Engineer: The target is Ferredoxin-6, with this sequence: MAKITYIEHNGTEHVVDVPNGLTVMEGARDNNIPGIEADCGGACACSTCHVYVAEDWVEKLPAKEDMEEDMLDFAFEPNATQSRLTCQLRVTDALDGLVVKMPEKQI

The starting minibinder is: SPLSAYQLFRLMMMETKPVNRRVKSGAARGMLPEVLREVRARVDGLLDYALRHGMSRAEFEEVRDRFMARFRGNAEKYR

This is the structural model for those sequences.
Amino acid sequence: MAKITYIEHNGTEHVVDVPNGLTVMEGARDNNIPGIEADCGGACACSTCHVYVAEDWVEKLPAKEDMEEDMLDFAFEPNATQSRLTCQLRVTDALDGLVVKMPEKQI
Amino acid sequence: SPLSAYQLFRLMMMETKPVNRRVKSGAARGMLPEVLREVRARVDGLLDYALRHGMSRAEFEEVRDRFMARFRGNAEKYR
Repeated sequence: MAKITYIEHNGTEHVVDVPNGLTVMEGARDNNIPGIEADCGGACACSTCHVYVAEDWVEKLPAKEDMEEDMLDFAFEPNATQSRLTCQLRVTDALDGLVVKMPEKQI
Repeated sequence: SPLSAYQLFRLMMMETKPVNRRVKSGAARGMLPEVLREVRARVDGLLDYALRHGMSRAEFEEVRDRFMARFRGNAEKYR
């Protein structure tokens, strides 16, 4: 279980408890948090799950794999250090207190 | 439900992934016009799929133009 804060572009905060084994993207979807486009038809859901992780979390997260780096090339206003795809962030107790901010749009 | 702009944009990313990898590796250095023609052809190949899934041609073209601008902007970094 991890307590995750999702901050909309307008500053609205959502604090939710996300079970271990889910992704950060699934935490947003299951709690109807706007700003992560997780409900597309078929295999494309993870490409619209871009967020900026809070600065103090950048070095605490698993390193980006090449596939995630490639997908982030197409993200809206990517940030080389803070941009992550939330579908690639699997929730464990280590993510307790994670703060993410949604971009203005996903495309 | 009809195909969304987000879903289509993602399909375009997937369809052009091999081209993007060639660009990032430097294998397409000096070939940006050829790269963009190939990218355009690949994404235009999604038109029939988008129409079958409820997207209008006008909406397809809007998403495609946005994708092409995004691809070009990224590819220019590796020119």

Analyst: Every structure and binding outcome discussed here is a computed prediction, not a measurement.

Engineer: Binder N20 hydrogen-bonds to target D73 and rests against F74, while binder R66 grazes target I107. What would you anticipate from N20L+R66E?

Analyst: A predicted decline, so the starting design remains the current lead. No reliable pose emerges. Leucine cannot keep the hydrogen bond, but the charge reversal could also contribute.

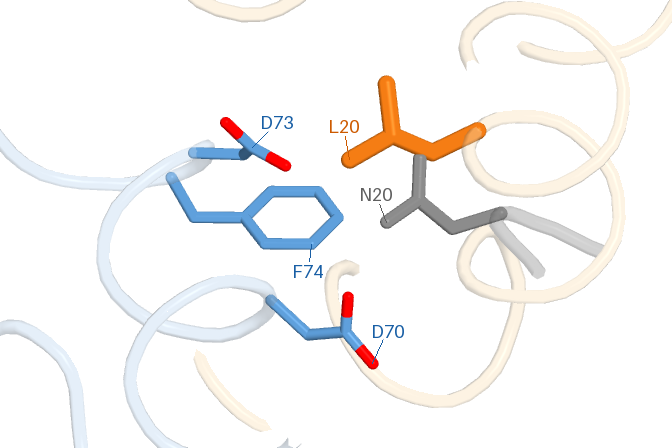
Binder N20L near target D70, D73 and F74, with the old side chain gray, the new one orange and target residues blue. Dashes in these pictures mark polar contacts in a single prediction; the text follows the consensus of the predictions, so the two can differ.

Engineer: Binder Y6 lies against target E37, T48 and I107. Is Y6H a help, a hindrance, or neither?

Analyst: Neither, really, in the prediction, so Y6 stays. Histidine keeps target E37 and I107, loses T48 and hydrogen-bonds to D39, perhaps an even trade.

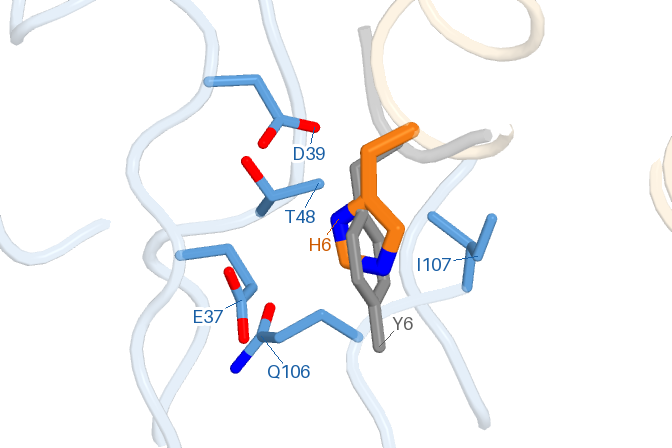
Binder Y6H with target E37, D39, T48 and I107.

Engineer: Binder Q7 only brushes target D39, as binder N74 does target D73. With Q7F+N74Y, is binding tightened or loosened?

Analyst: Loosened, by the look of the prediction, and the pair is dropped. There is no trustworthy pose to show which of the bulky aromatic replacements is responsible.

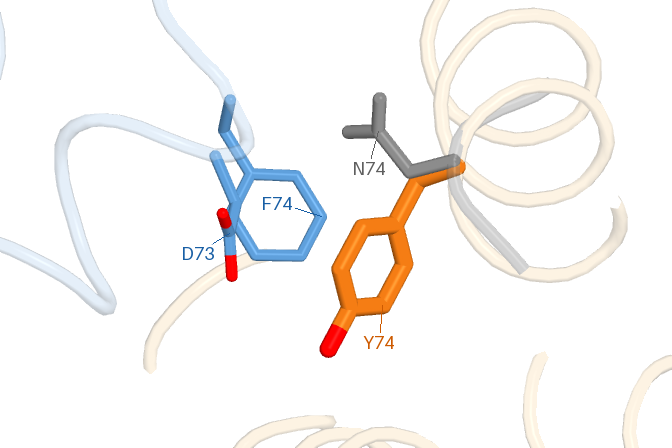
Binder N74Y, overlaid on the earlier design's pose, beside target D73 and F74.

Engineer: In the binder's first helix, R10 scarcely reaches target C46, and M13 sits against target S47, M71 and F74. Good or bad for binding: R10N+M13F?

Analyst: Good, by a large predicted margin, and this becomes the current lead. Binder N10 meets target C46 and hydrogen-bonds to the backbone and side chain of S47. Binder F13 contacts target D70, M71 and F74. Elsewhere, binder Q7 settles against target D39, while target D73 loses its hydrogen bond with binder N20 and its packing with binder K24. A short amide probably suits the polar loop, and a ring the hydrophobic patch, but their contributions cannot be separated.

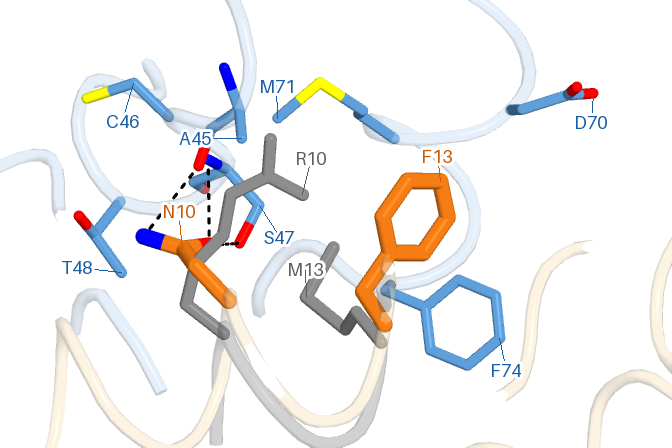
Binder R10N+M13F with target C46, S47, D70, M71 and F74.

Engineer: Binder F9 leans on target I107. What outcome would you expect from F9W?

Analyst: A predicted improvement, and it is carried forward. Tryptophan keeps target I107 and adds hydrogen bonding to S47 and the F74 backbone. Binder R70 also gains a bond to the target A75 backbone, though binder R66 eases off target I107. The likely advantage is that indole combines a hydrophobic face with an NH donor, which phenylalanine lacks.

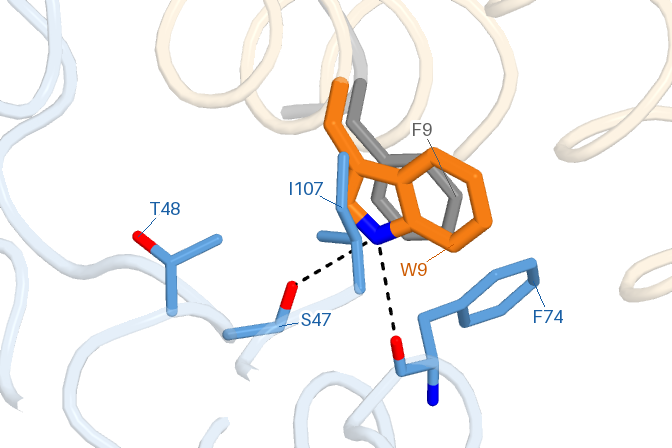
Binder F9W among target S47, T48, F74 and I107.

Engineer: Binder N20 now just rests against target F74. What is your verdict on N20Y?

Analyst: Neither help nor hindrance, as modelled, so the current lead stands. Tyrosine touches target D70, D73 and F74 and hydrogen-bonds to D73. The contacts don't explain why that brings no gain.

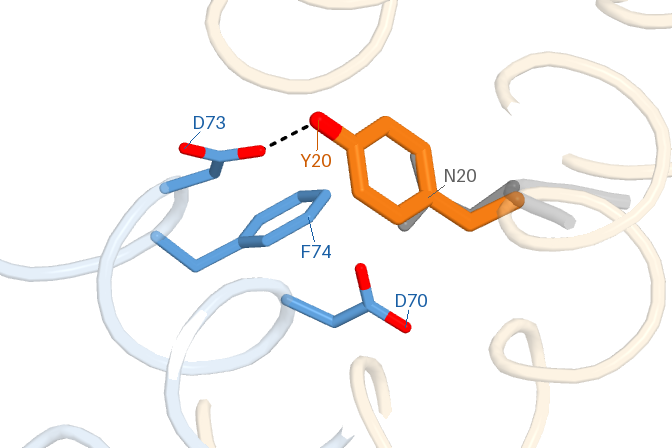
Binder N20Y beside target D70, D73 and F74.

Engineer: F67, in the binder's third helix, also contacts target F74. Does F67V tighten or loosen binding?

Analyst: It loosens predicted binding greatly, so F67 stays. Valine makes no lasting target contact. Binder L11 picks up target G41, but binder W9 loses its bond to the target F74 backbone, and binder Y6 and F13 lose target Q106 and M67, respectively. Valine seems too short to hold target F74, and the effect apparently spreads to the first helix.

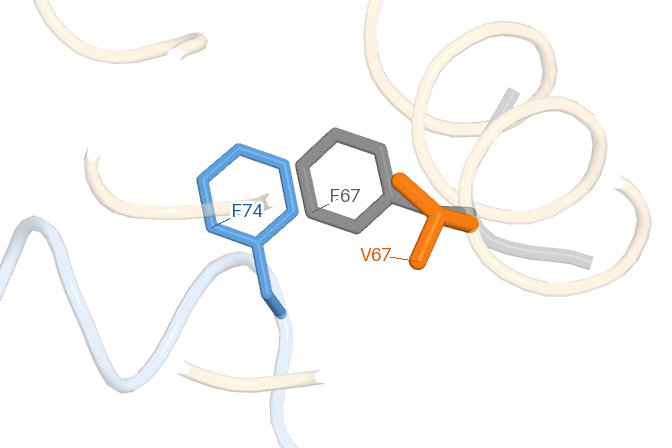
Binder F67V facing target F74.

Engineer: Binder N20 and R70 both touch target F74, and R70 hydrogen-bonds to the target backbone at F74 and A75. Is N20T+R70V good or bad?

Analyst: Bad, according to the prediction, and neither is kept. Threonine only skims target F74. Valine still contacts it, but has no side-chain donor for those backbone bonds. That is a plausible cost, though either substitution may contribute.

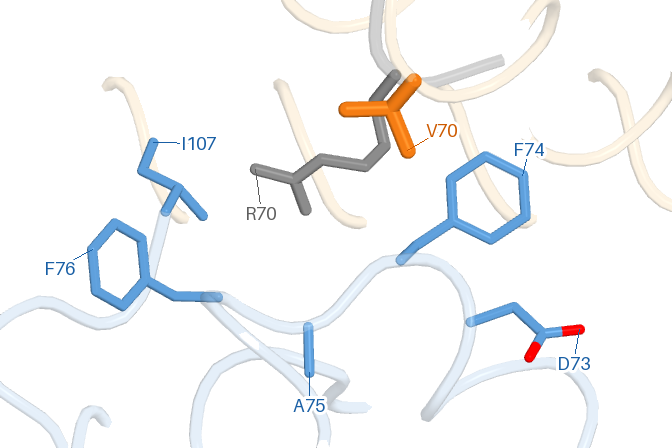
Binder R70V near target F74, A75 and I107.

Engineer: Binder Y6 touches target E37, T48, Q106 and I107, and binder F67 meets target F74. What would you anticipate from Y6H+F67V?

Analyst: A steep predicted decline, leaving the current lead in place. Histidine loses target Q106, and valine again falls short of the target. Binder W9 loses its backbone bond, and binder F13 and K17 leave target M67. Given the single variants, F67V is probably the main cause.

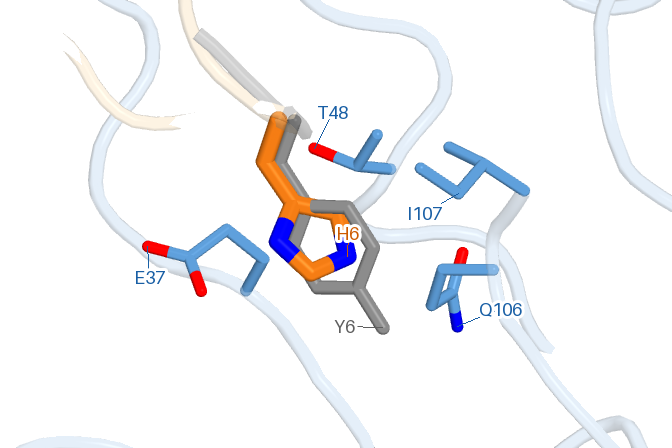
Binder Y6H with target E37, T48, Q106 and I107.

Engineer: Binder W9 bonds to target S47 and the F74 backbone and touches I107, while binder F71 lies against target F74. Is W9V+F71Y a help or a hindrance?

Analyst: A major hindrance in the prediction, so it is set aside. No dependable pose appears. Valine gives up both the ring and the donor of tryptophan, a likely penalty, but the added tyrosine hydroxyl may matter too.

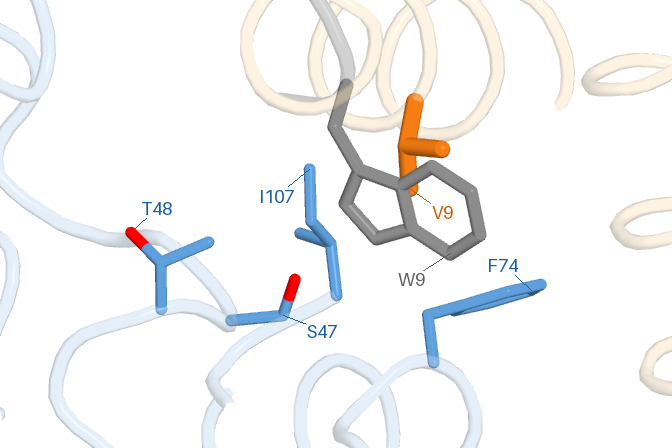
Binder W9V among target S47, T48, F74 and I107.

Engineer: Back to binder Y6, against target E37, T48, Q106 and I107. With Y6E, is binding tightened or loosened?

Analyst: Seemingly neither, as computed, and tyrosine is retained. Glutamate touches target T48 and E37, despite sharing the latter's negative charge, and binder R66 gains contact with target I107. Together with Y6H, this suggests that tyrosine is not essential here.

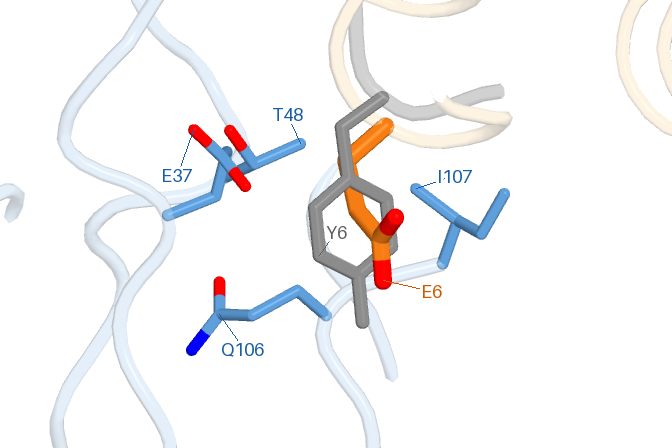
Binder Y6E beside target E37, T48, Q106 and I107.

Engineer: Y6R+R70Y replaces that same tyrosine and the binder arginine that bonds to the target backbone at F74 and A75. Good or bad?

Analyst: Very bad for predicted binding, so both are discarded. Without a credible pose the cause is uncertain. Both variants lacking binder R70 fare poorly, which hints that its hydrogen bonds matter, but neither changes it alone.

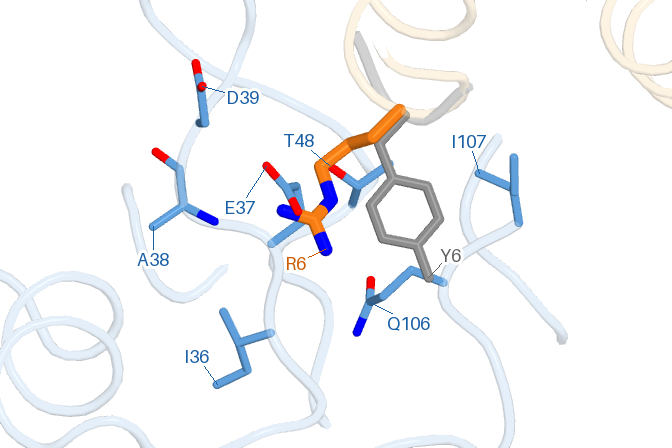
Binder Y6R, overlaid on the earlier design's pose, near target E37, D39, T48 and I107.

Engineer: Binder F13 contacts target M67, D70, M71 and F74. Binder N74 touches target D73 and hydrogen-bonds to its backbone. What do you expect from F13W+N74Y?

Analyst: A large computed decline, and the current lead holds. Tryptophan loses target M67, while tyrosine touches target D73 and F74 without the backbone bond. Binder W9 and R70 lose their bonds to target F74 and A75, respectively, and binder N10 comes away from target C46. Extra bulk at either site may disturb the fit of neighbouring residues.

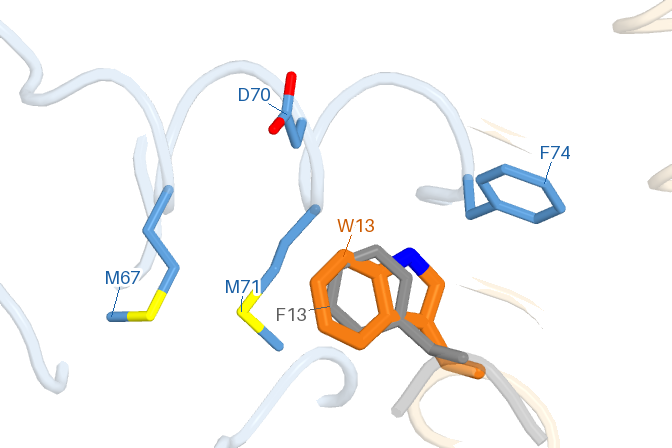
Binder F13W with target M67, D70, M71 and F74.

Engineer: Binder K17 rests on target M67, and binder N20 on target F74. Could you give me your verdict on K17L+N20Y?

Analyst: A help, the prediction says, and this is now the current lead. Leucine contacts target M67 and D70, while tyrosine lies against target D73 and F74 and hydrogen-bonds to D73. Since N20Y alone changes little, the gain seems to need K17L, by itself or in combination. Leucine may be a better neighbour for the nonpolar methionine.

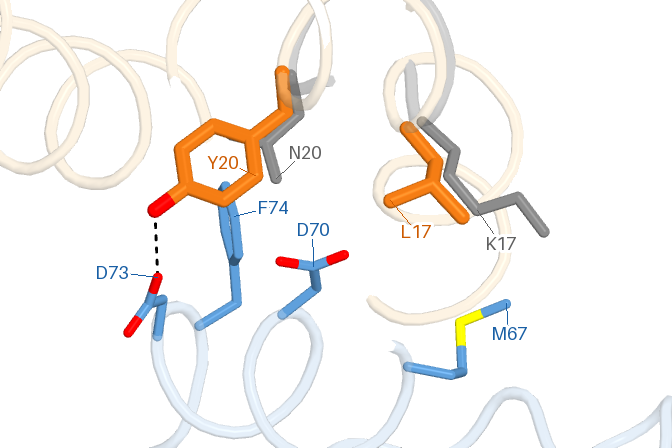
Binder K17L+N20Y along target M67, D70, D73 and F74.

Engineer: Binder Y20 now has that bond to target D73 and contact with F74. Does Y20L tighten or loosen binding?

Analyst: It loosens it in the model, so Y20 stays. Leucine touches target D70 and F74 but cannot bond to D73, and binder L17 loses target D70. In this setting, a ring with a polar tip appears more suitable than a purely hydrophobic side chain.

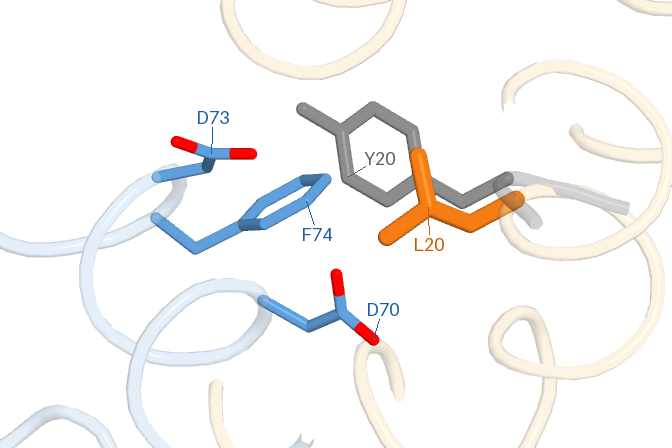
Binder Y20L near target D70, D73 and F74.

Engineer: Binder K24 forms salt bridges with target D70 and D73. Good or bad for binding: K24H?

Analyst: Bad, as predicted, and lysine is kept. Histidine offers a hydrogen bond to target D70 in place of the salt bridges, and binder F13 loses target M67. A long, positive side chain probably serves this acidic pair better than a shorter, mostly neutral one.

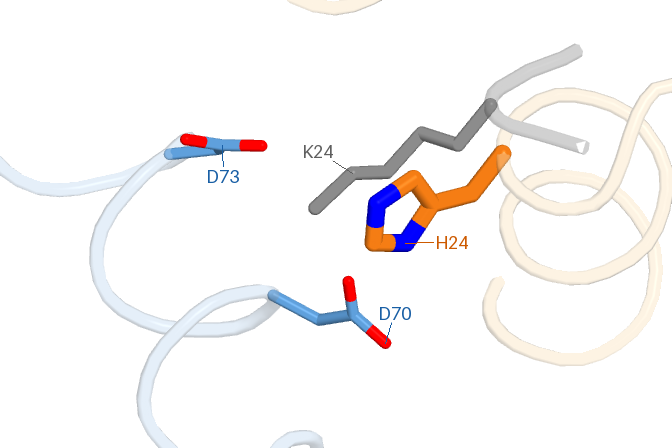
Binder K24H facing target D70 and D73.

Engineer: Binder N10 touches target C46 and hydrogen-bonds to S47 and T48, while binder Y20 engages target D73 and F74. What would you anticipate from N10R+Y20M?

Analyst: A decline in predicted binding, so the current lead is unchanged. Arginine instead reaches target A45 and bonds to the C40 backbone. Methionine keeps only target F74. Both give up their earlier hydrogen bonds, so either could account for the loss.

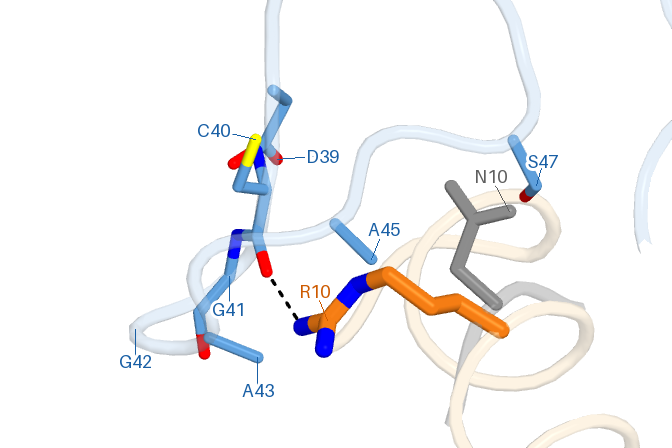
Binder N10R beside target C40, A45 and S47.

Engineer: Binder A5 hardly reaches target I107, and binder L17 sits against target M67 and D70. Is A5E+L17S a help, a hindrance, or neither?

Analyst: Neither, really, by the prediction, and it isn't adopted. Serine has no stable target contact, but the glutamate and binder R66 both meet target I107, and binder Y20 gains target D70. Those gains may offset the loss, or leucine itself may contribute only modestly.

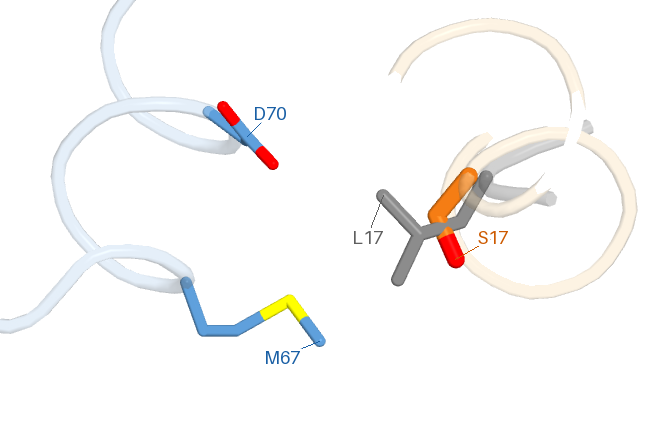
Binder L17S near target M67 and D70.

Engineer: Binder F13 covers target M67, D70, M71 and F74, while binder R66 only grazes target I107. With F13I+R66L, is binding tightened or loosened?

Analyst: Tightened, by the look of the prediction, and both substitutions are kept. Isoleucine contacts just target M71 and F74, and leucine settles onto target I107. The new hydrophobic contact may supply the gain, or the smaller isoleucine may fit more comfortably. This variant cannot distinguish the two.

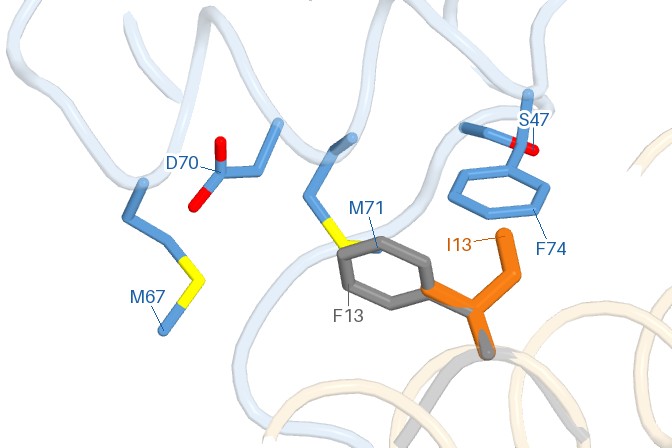
Binder F13I with target M67, D70, M71 and F74.

Engineer: Which design comes out best overall?

Analyst: That one, which carries F9W+R10N+M13I+K17L+N20Y+R66L relative to the start. It is predicted to bind far better than the starting design, with a confidently modelled interface. Its sequence is: SPLSAYQLWNLMIMETLPVYRRVKSGAARGMLPEVLREVRARVDGLLDYALRHGMSRAEFEEVRDLFMARFRGNAEKYR

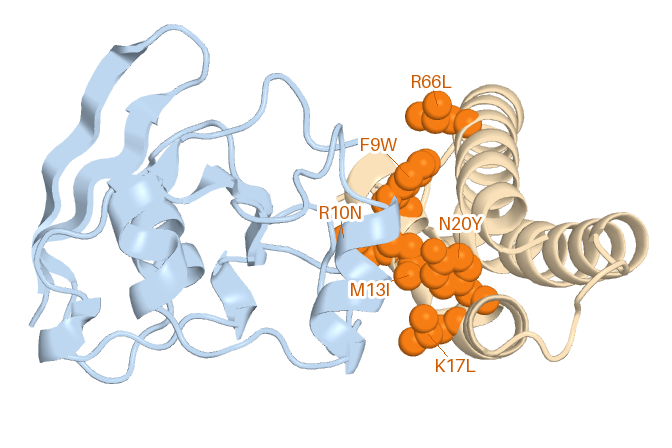
The whole final complex, with the target pale blue, the binder pale orange and side chains that differ from the start as orange spheres.

Engineer: So what does this target want from a binder?

Analyst: The predictions favor surrounding target F74 with hydrophobic and aromatic side chains, here binder I13, Y20, F67 and F71. The evidence is clearest for the ring of F67. Binder position 13 accommodates isoleucine or phenylalanine, and leucines at 17 and 66 extend the nonpolar contact to target M67 and I107, though neither is assessed alone.

They also favor hydrogen bonds around that patch: binder W9 and the short amide of N10 at the target's S47 loop, binder R70 and N74 along the target backbone from D73 to A75, and binder Y20 at target D73. The acidic target helix is best matched by long, positive side chains, with binder R21 meeting target D70 and binder K24 bridging target D70 and D73. Binder position 6 is more forgiving, accepting histidine or glutamate.

They argue against shrinking binder F67 to valine, swapping K24 for histidine or replacing Y20 with leucine. Less certainly, because the substitutions come in pairs, they disfavor giving up binder W9, N10 or R70, and putting bulkier aromatics at positions 7 and 74 or tryptophan at 13.